Client: How can a small helical binder cover a patch of exposed hydrophobic side chains while accommodating the charges around it? My target is Na(+)-translocating NADH-quinone reductase subunit F from Bacteroidota, possibly just one domain of it.

The target sequence is: MNIVGRELEADGFEFMAVNSKPKKNPQFMCLKEKKLHFIVVRNVVYPKNPRAYDTVFMKKMKENAEKFEARAYYAGVGLSNATDQKLPVSLNEDYVVDYDGLIEV

My starting binder, 80 residues long, is: SDEERVEAGYQAVQKPLVQVRLLAEAAGGNLSKRKKRLMRQLRKFVRELERARANPGTSAEEMMDRHRNVAQVAAELLFN

Computed backbone of the complex, before any changes:
């Protein structure tokens, strides 16, 4: 379970649906306080800003969530090479995570 | 409490189920092969959910697992 999922669980969200495959949305559909929450997760490689999201796409996701009386969120997970942020990020090397929680859209 | 949690989960899956019904009605029988397969899987999971809900021996964790099965397929139909 990735960092976003771990923090959601720690914050008392209960998972109703999880999509781990690329291009499947939302990545999490969660229940908390009797409300559904849709979370779109994007991994964003340095130097791109992980807090900057596709506003057109997220507006569409918000509109879909409203059909379920649900709230919609963006979770940007910044990734960089742990040794030198100018180096590419790869599965075989250490990396640093820059994640600052959910942004409600 | 476990009872409130289970009830919240059950109510949470009812909204996606309404949306799937509307999608199927709008399609008028013109669903893709993939969506037809998912609809069959969804109907199976809904039957299992309702059977488990009717059984007083069903644990809260089993009830939540049944809710998740339904939610997962409904989300696949509606968003993907």
């Amino acid at each position: 379970m990735n960092i976003v999922g771990r923090e959601l669980e720690a914050d008392g969200f209960e998972f109703m649906a999880v999509n781990s495959k690329p291009k499947k949305n939302p990545q999490f559909m969660c229940l908390k306080e009797k409300k559904l929450h849709f979370i779109v997760v994007r991994n964003v490689v340095y130097p791109k800003n992980p807090r900057a999201y596709d506003t057109v796409f997220m507006k569409k996701m918000k509109e879909n969530a409203e059909k379920f009386e649900a709230r919609a969120y963006y979770a940007g997970v910044g990734l960089s090479n742990a040794t030198d942020q100018k180096l590419p990020v790869s599965l075989n090397e250490d990396y640093v995570v820059d994640y600052d929680g959910l942004i409600e859209v | 409490s476990d009872e409130e949690r289970v009830e919240a989960g059950y109510q949470a899956v009812q909204k996606p189920l309404v949306q799937v019904r509307l999608l199927a009605e709008a399609a008028g029988g013109n669903l893709s092969k993939r969506k037809k397969r998912l609809m069959r899987q969804l109907r199976k999971f809904v039957r299992e959910l309702e059977r488990a809900r009717a059984n007083p021996g069903t644990s809260a964790e089993e009830m939540m697992d049944r809710h998740r099965n339904v939610a997962q397929v409904a989300a696949e139909l509606l968003f993907n």

Consultant: The site spans strands, loops and a helix, with methionines, leucines and phenylalanines among lysines and glutamates. Your binder meets it with helices 1 and 3. All structures and binding effects here are predictions, not measurements. Each trial changes the best binder so far, which we call the baseline.

Client: Binder K15, in helix 1, forms a salt bridge with target E69. Assuming K15L were built, would it beat the baseline?

Consultant: Probably not; it is predicted to fall short. Leucine packs against target F68 and E69 but has no charge, and the added contact apparently cannot replace the salt bridge.

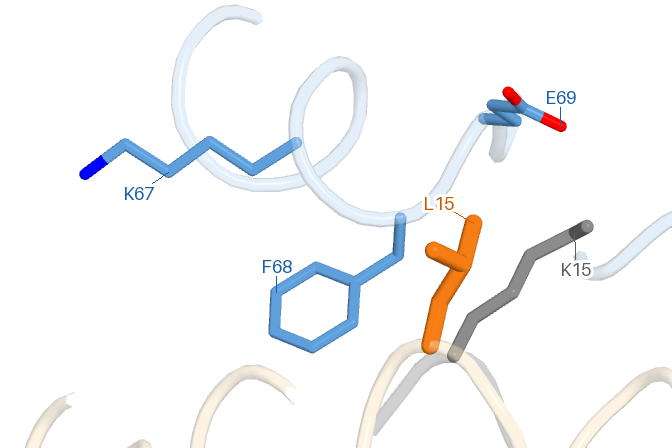
K15L near target K67, F68 and E69, with the old side chain gray, the new one orange and target residues blue. In every panel, a dashed line is a polar contact in that particular model; the description keeps to bonds found in a majority of the models.

Client: In helix 3, M64 rests on target E14, and L78 on target F68. Would M64E+L78V be expected to raise or lower binding?

Consultant: Most likely lower it sharply. The model finds no reliable placement for this binder. Glutamate could repel target E14, and the shorter valine could fall away from target F68, but this trial cannot separate them.

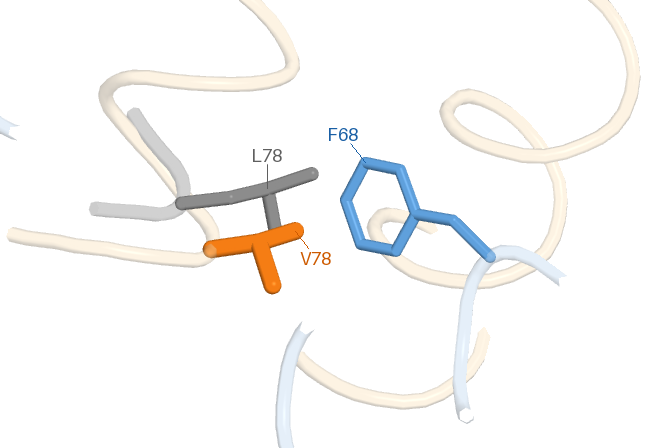
L78V beside target F68.

Client: A8, in helix 1, touches target K34. If A8Q were made, would it lose grip?

Consultant: No, its predicted grip stays about the same. Glutamine keeps that contact, although binder F79 loses touch with target N25. There seems to be room for a longer polar side chain, but no reward, so alanine stays.

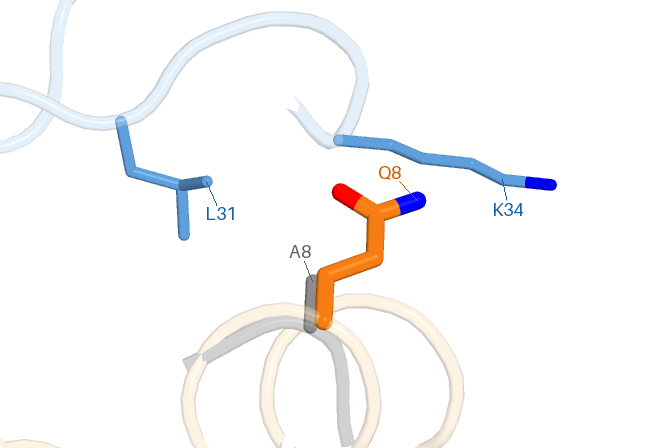
A8Q near target L31 and K34.

Client: A75, in helix 3, only grazes target A17 and M29. Is A75E predicted to be a stronger binder?

Consultant: No, it is predicted to be weaker. Glutamate hydrogen-bonds to target N19 and packs on M29, while binder F79 and N80 lose contact with target N25. Putting a charge in largely nonpolar surroundings probably costs more than the hydrogen bond returns.

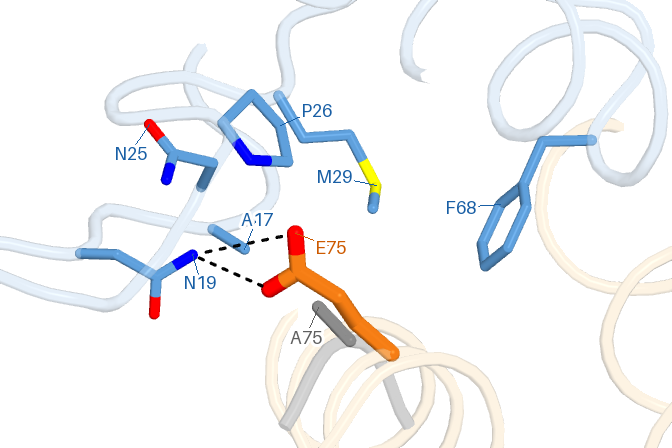
A75E among target A17, N19, N25, P26, M29 and F68.

Client: Back to K15 and its salt bridge with target E69. Can I order K15E without worrying about losing binding?

Consultant: No, binding is expected to drop. The new glutamate touches only target F68. Reversing the charge removes the attraction to target E69 and may add repulsion.

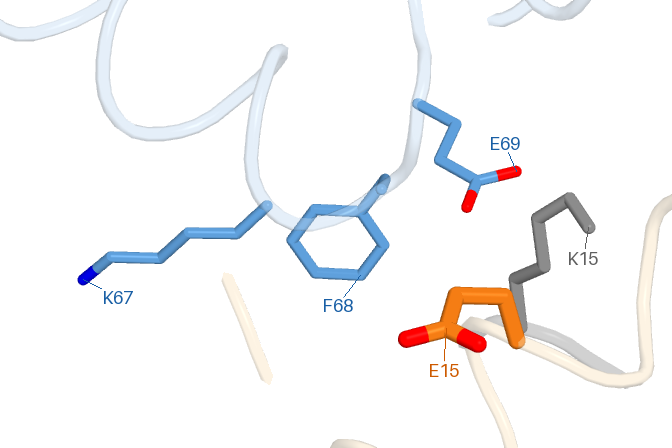
K15E near target K67, F68 and E69.

Client: Q19, in helix 1, lies against target F68. Would Q19D beat the baseline?

Consultant: Probably not; it is predicted to bind less well. Aspartate leaves the ring and just brushes target K67. Binder K15 gains a hydrogen bond to the backbone of target K67 but loses its salt bridge. Aspartate may be too short to cover the ring, and its charge may divert the lysine.

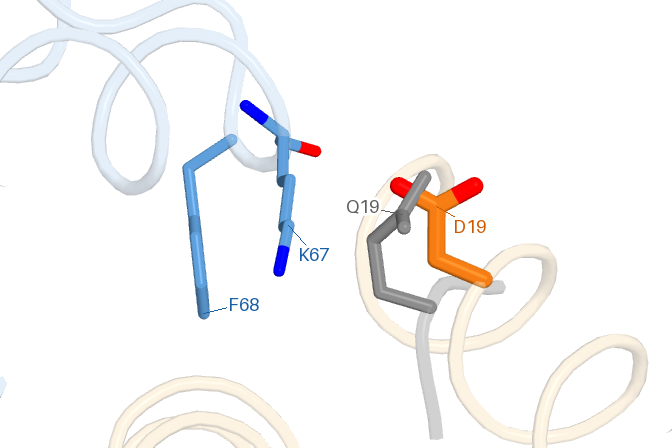
Q19D beside target K67 and F68.

Client: M64 packs against target E14. Would M64V alone be expected to raise or lower binding?

Consultant: Lower it, most likely. Valine scarcely reaches target E14, binder A12 loses target L36, and binder F79 and N80 lose target N25. A shorter, branched side chain that suits helices less well may shift how the binder sits.

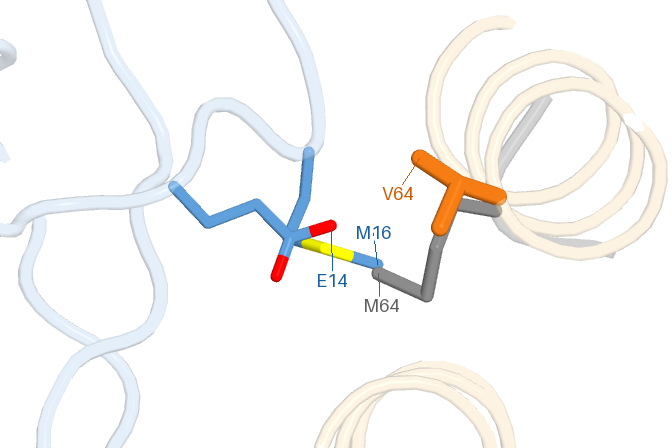
M64V near target E14 and M16.

Client: A12, in helix 1, sits against target L31 and L36, and K15 pairs with target E69. Would A12L+K15N lose grip?

Consultant: Yes, its predicted grip loosens greatly, and no dependable bound structure emerges. Leucine might crowd a close fit, and asparagine cannot form the salt bridge, but either or both could be responsible.

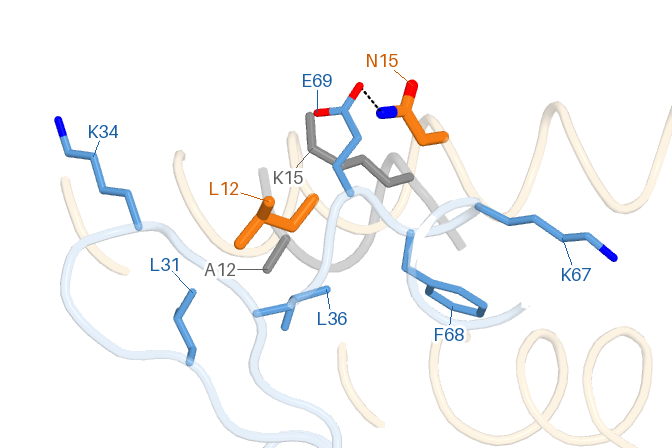
A12L+K15N near target L31, K34, L36, F68 and E69.

Client: F45, in helix 2, makes no lasting contact with the target. Is F45R expected to be a stronger binder?

Consultant: Yes, far stronger by prediction, and it becomes the baseline. Arginine stays off the target too. Elsewhere, binder K15 gains packing on target L36, and binder Q19 hydrogen-bonds to the backbone of target K67. Binder R68 trades its backbone hydrogen bond to target F15 for packing, and binder E76 and N80 lose polar links to target K24 and N25. The contacts do not explain the gain; an effect on the binder's own helices is possible.

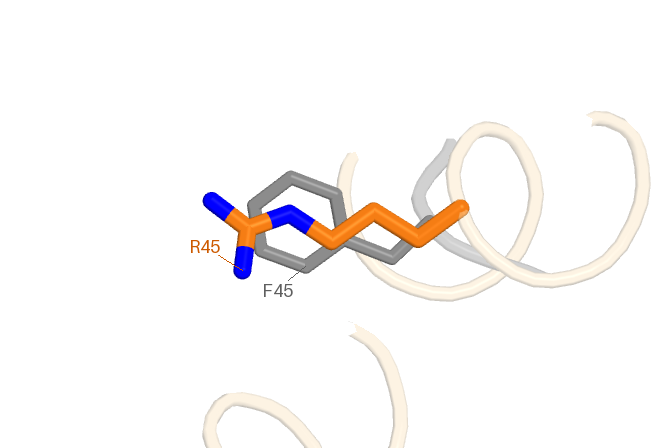
F45R, with no target residue close enough to be drawn.

Client: A8 still rests on target K34. Can I order A8G without worrying about losing binding?

Consultant: No, predicted binding drops steeply. Glycine only skims target L31. Binder K15 loses target L36 and binder N80 loses its hydrogen bond to target N19, though binder E76 regains its salt bridge with target K24. Removing the methyl group may let this baseline settle less favorably.

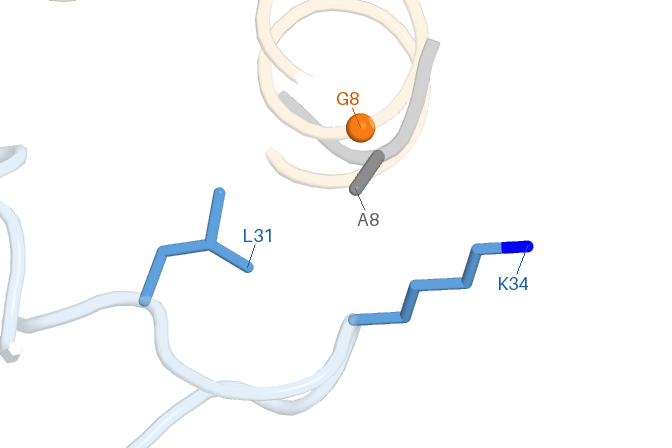
A8G near target L31 and K34.

Client: E4, in helix 1, has no steady partner on the target, and A75 hardly reaches target A17 and M29. Assuming E4D+A75F were built, would it beat the baseline?

Consultant: Most likely, yes, and both changes carry forward. D4 stays clear of the target, while F75 packs against target A17, M29, F38 and F68. A ring filling the nonpolar space that alanine leaves empty is a plausible reason, but neither change is tested alone.

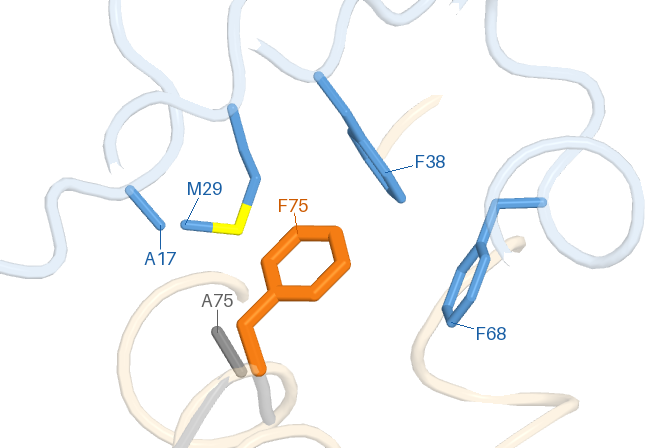
A75F among target A17, M29, F38 and F68.

Client: On this baseline, with A8 again touching target K34, would A8G be predicted to raise or lower binding?

Consultant: Raise it, most likely, so G8 joins the baseline. Glycine makes only glancing contact with target L31 and K34. Binder R68 gains a salt bridge to target E14, while binder R5 and A12 lose packing on target E14 and L31, respectively. These shifts do not clearly explain the reversal, but the value of glycine evidently depends on the rest of the design.

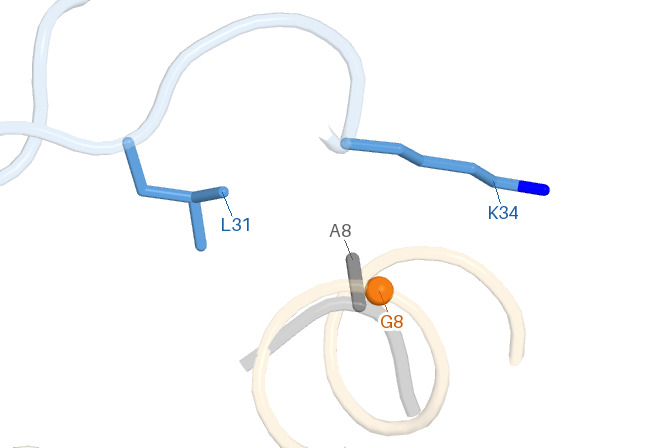
A8G beside target L31 and K34.

Client: L78 packs on target F68. If L78Y were made, would it lose grip?

Consultant: Yes, its grip is expected to loosen. Tyrosine keeps target F68 and hydrogen-bonds to target N64. However, binder F75 moves from target N19 and P26 toward F38 and F68, and binder R68 loses its salt bridge. The larger ring may push helix 3 out of its preferred position.

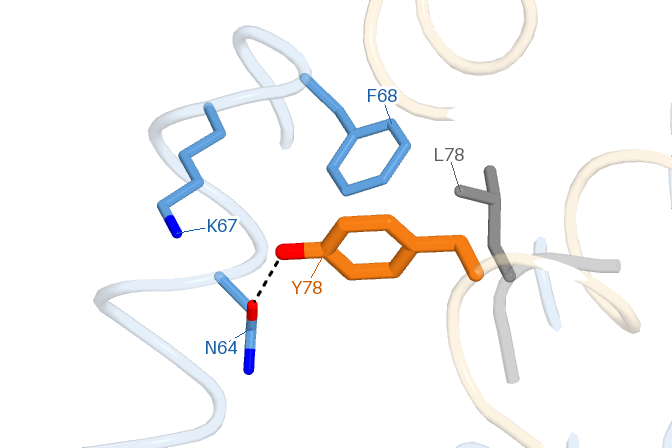
L78Y near target N64, K67 and F68.

Client: G9, in helix 1, brushes target L31, and A71, in helix 3, packs on target M16. Is G9V+A71W modelled as a stronger binder?

Consultant: No, it is predicted to be much weaker. Valine touches target M16 and L31, and tryptophan touches target M16, M29 and L36. Meanwhile, binder A12 and K15 lose target L36, and K15 also loses target F68. The combined bulk probably displaces helix 1, though neither change can be singled out.

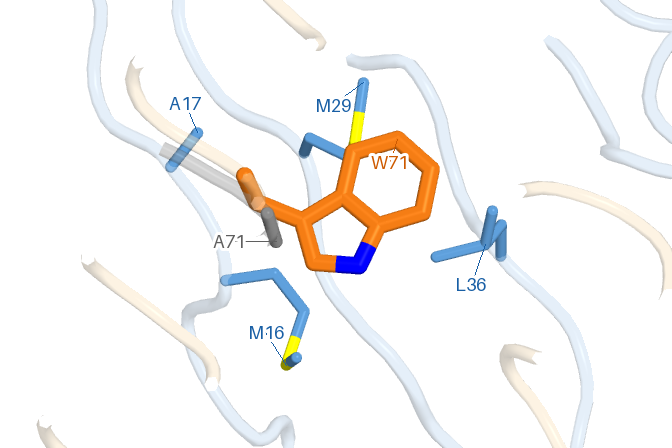
A71W among target M16, A17, M29 and L36.

Client: A12 now packs on just target L36. Can I order A12L alone without risking binding?

Consultant: No, expect a large drop. Leucine reaches target L31, K34, K35 and L36, but binder K15 loses its packing on target L36, F68 and E69. The larger side chain seems to prop helix 1 away from the surface, which could also contribute to the A12L+K15N result.

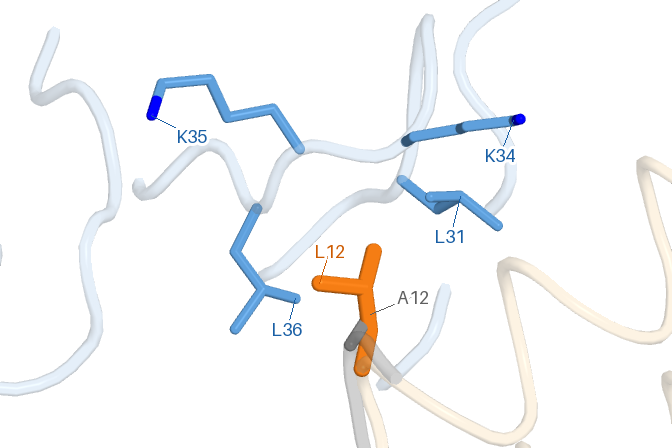
A12L against target L31, K34, K35 and L36.

Client: F79, at the end of helix 3, nestles against target P26, F38 and F68. Would F79Y beat the baseline?

Consultant: Probably not; it is expected to fall far short. Tyrosine hydrogen-bonds to target N64 and keeps P26 and F68, but leaves F38. Binder E76 and N80 also lose contacts with target S20 and K24, respectively. Accommodating the hydroxyl probably draws the ring out of its nonpolar seat.

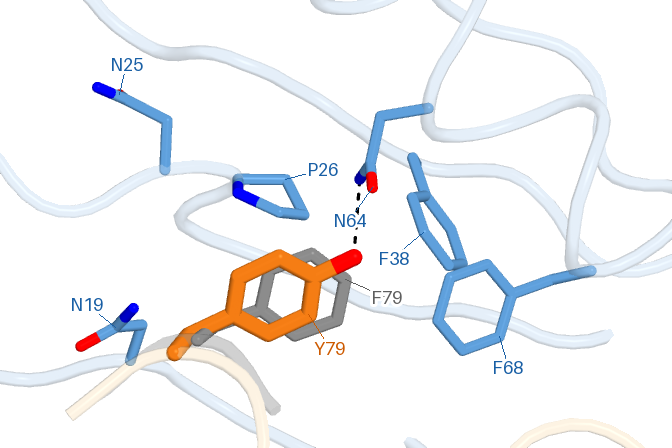
F79Y among target N25, P26, F38, N64 and F68.

Client: K15 now lies along target L36, F68 and E69, keeping its salt bridge. Would K15I be expected to raise or lower binding?

Consultant: Most likely lower it a great deal. No convincing bound arrangement is found, so I cannot describe new contacts. Isoleucine lacks both the reach and the charge of lysine, which fits the earlier replacements here.

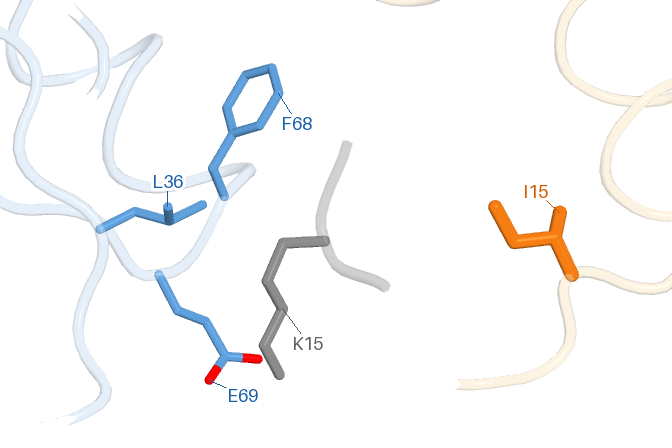
K15I, laid onto the earlier design's pose, near target L36, F68 and E69.

Client: Binder R68, in helix 3, forms a salt bridge with target E14 and packs on target F15 and M16. Would R68V lose grip?

Consultant: No, its predicted grip is about the same, and arginine stays. Valine retains only target M16, while binder A12 regains target L31. This salt bridge appears dispensable, perhaps because binder R5 also pairs with target E14.

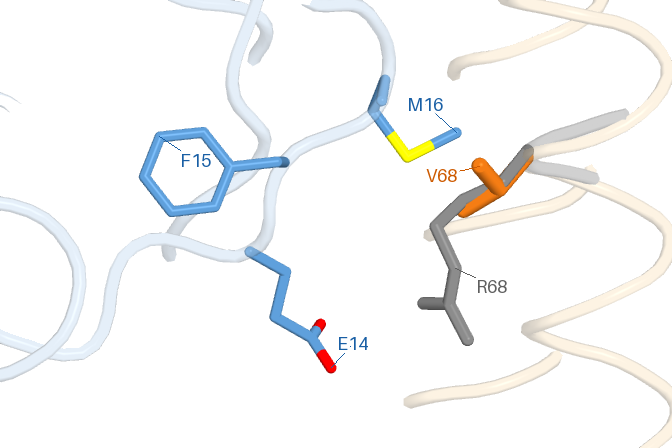
R68V near target E14, F15 and M16.

Client: With K15 packing on target L36 and F68 and pairing with target E69, is K15E predicted to be a stronger binder on this baseline?

Consultant: No, it is predicted to be far weaker. Glutamate keeps only target F68, and binder Q19 loses its hydrogen bond to the backbone of target K67. As before, replacing an attraction with like charges is the likely cause.

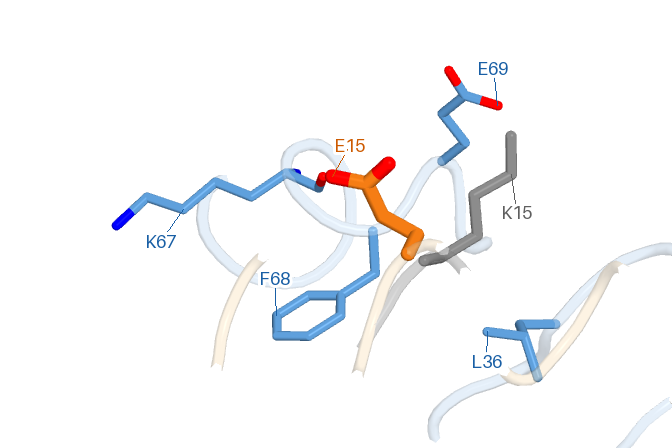
K15E near target L36, K67, F68 and E69.

Client: Which design comes out best?

Consultant: The one carrying E4D+A8G+F45R+A75F. It is predicted to bind far better than the start, and its modelled interface is confident.

Its sequence is: SDEDRVEGGYQAVQKPLVQVRLLAEAAGGNLSKRKKRLMRQLRKRVRELERARANPGTSAEEMMDRHRNVAQVAFELLFN

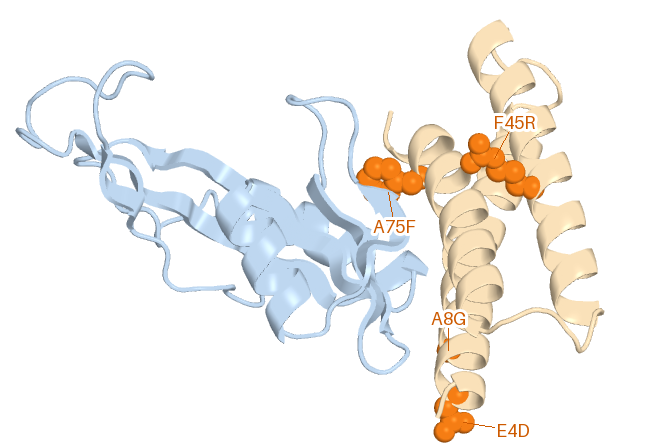
The final complex, with the target pale blue, the binder pale orange and side chains that differ from the start as orange spheres.

Client: What does this target want from a binder?

Consultant: The predictions favor nonpolar packing from helix 3. Binder F79 covers target P26, F38 and F68, with binder L78 also on F68. Binder F75 covers target A17, N19, P26 and M29, although its benefit is seen only together with E4D. Methionine is favored over valine at binder position 64.

On helix 1, they favor a long, positive side chain at 15 to meet target E69, a small alanine at 12 against target L36, and glutamine at 19 beside target K67 and F68. Arginine at binder position 45 helps from outside the interface. Position 68 tolerates valine, and glycine at 8 is favored only once E4D+A75F is present.

The predictions argue against acidic residues at binder positions 15, 19 and 75, added bulk at 12 or at 9 and 71 together, and tyrosine at 78 or 79. Here, an extra contact or hydrogen bond tends not to pay when it disturbs the packing already in place.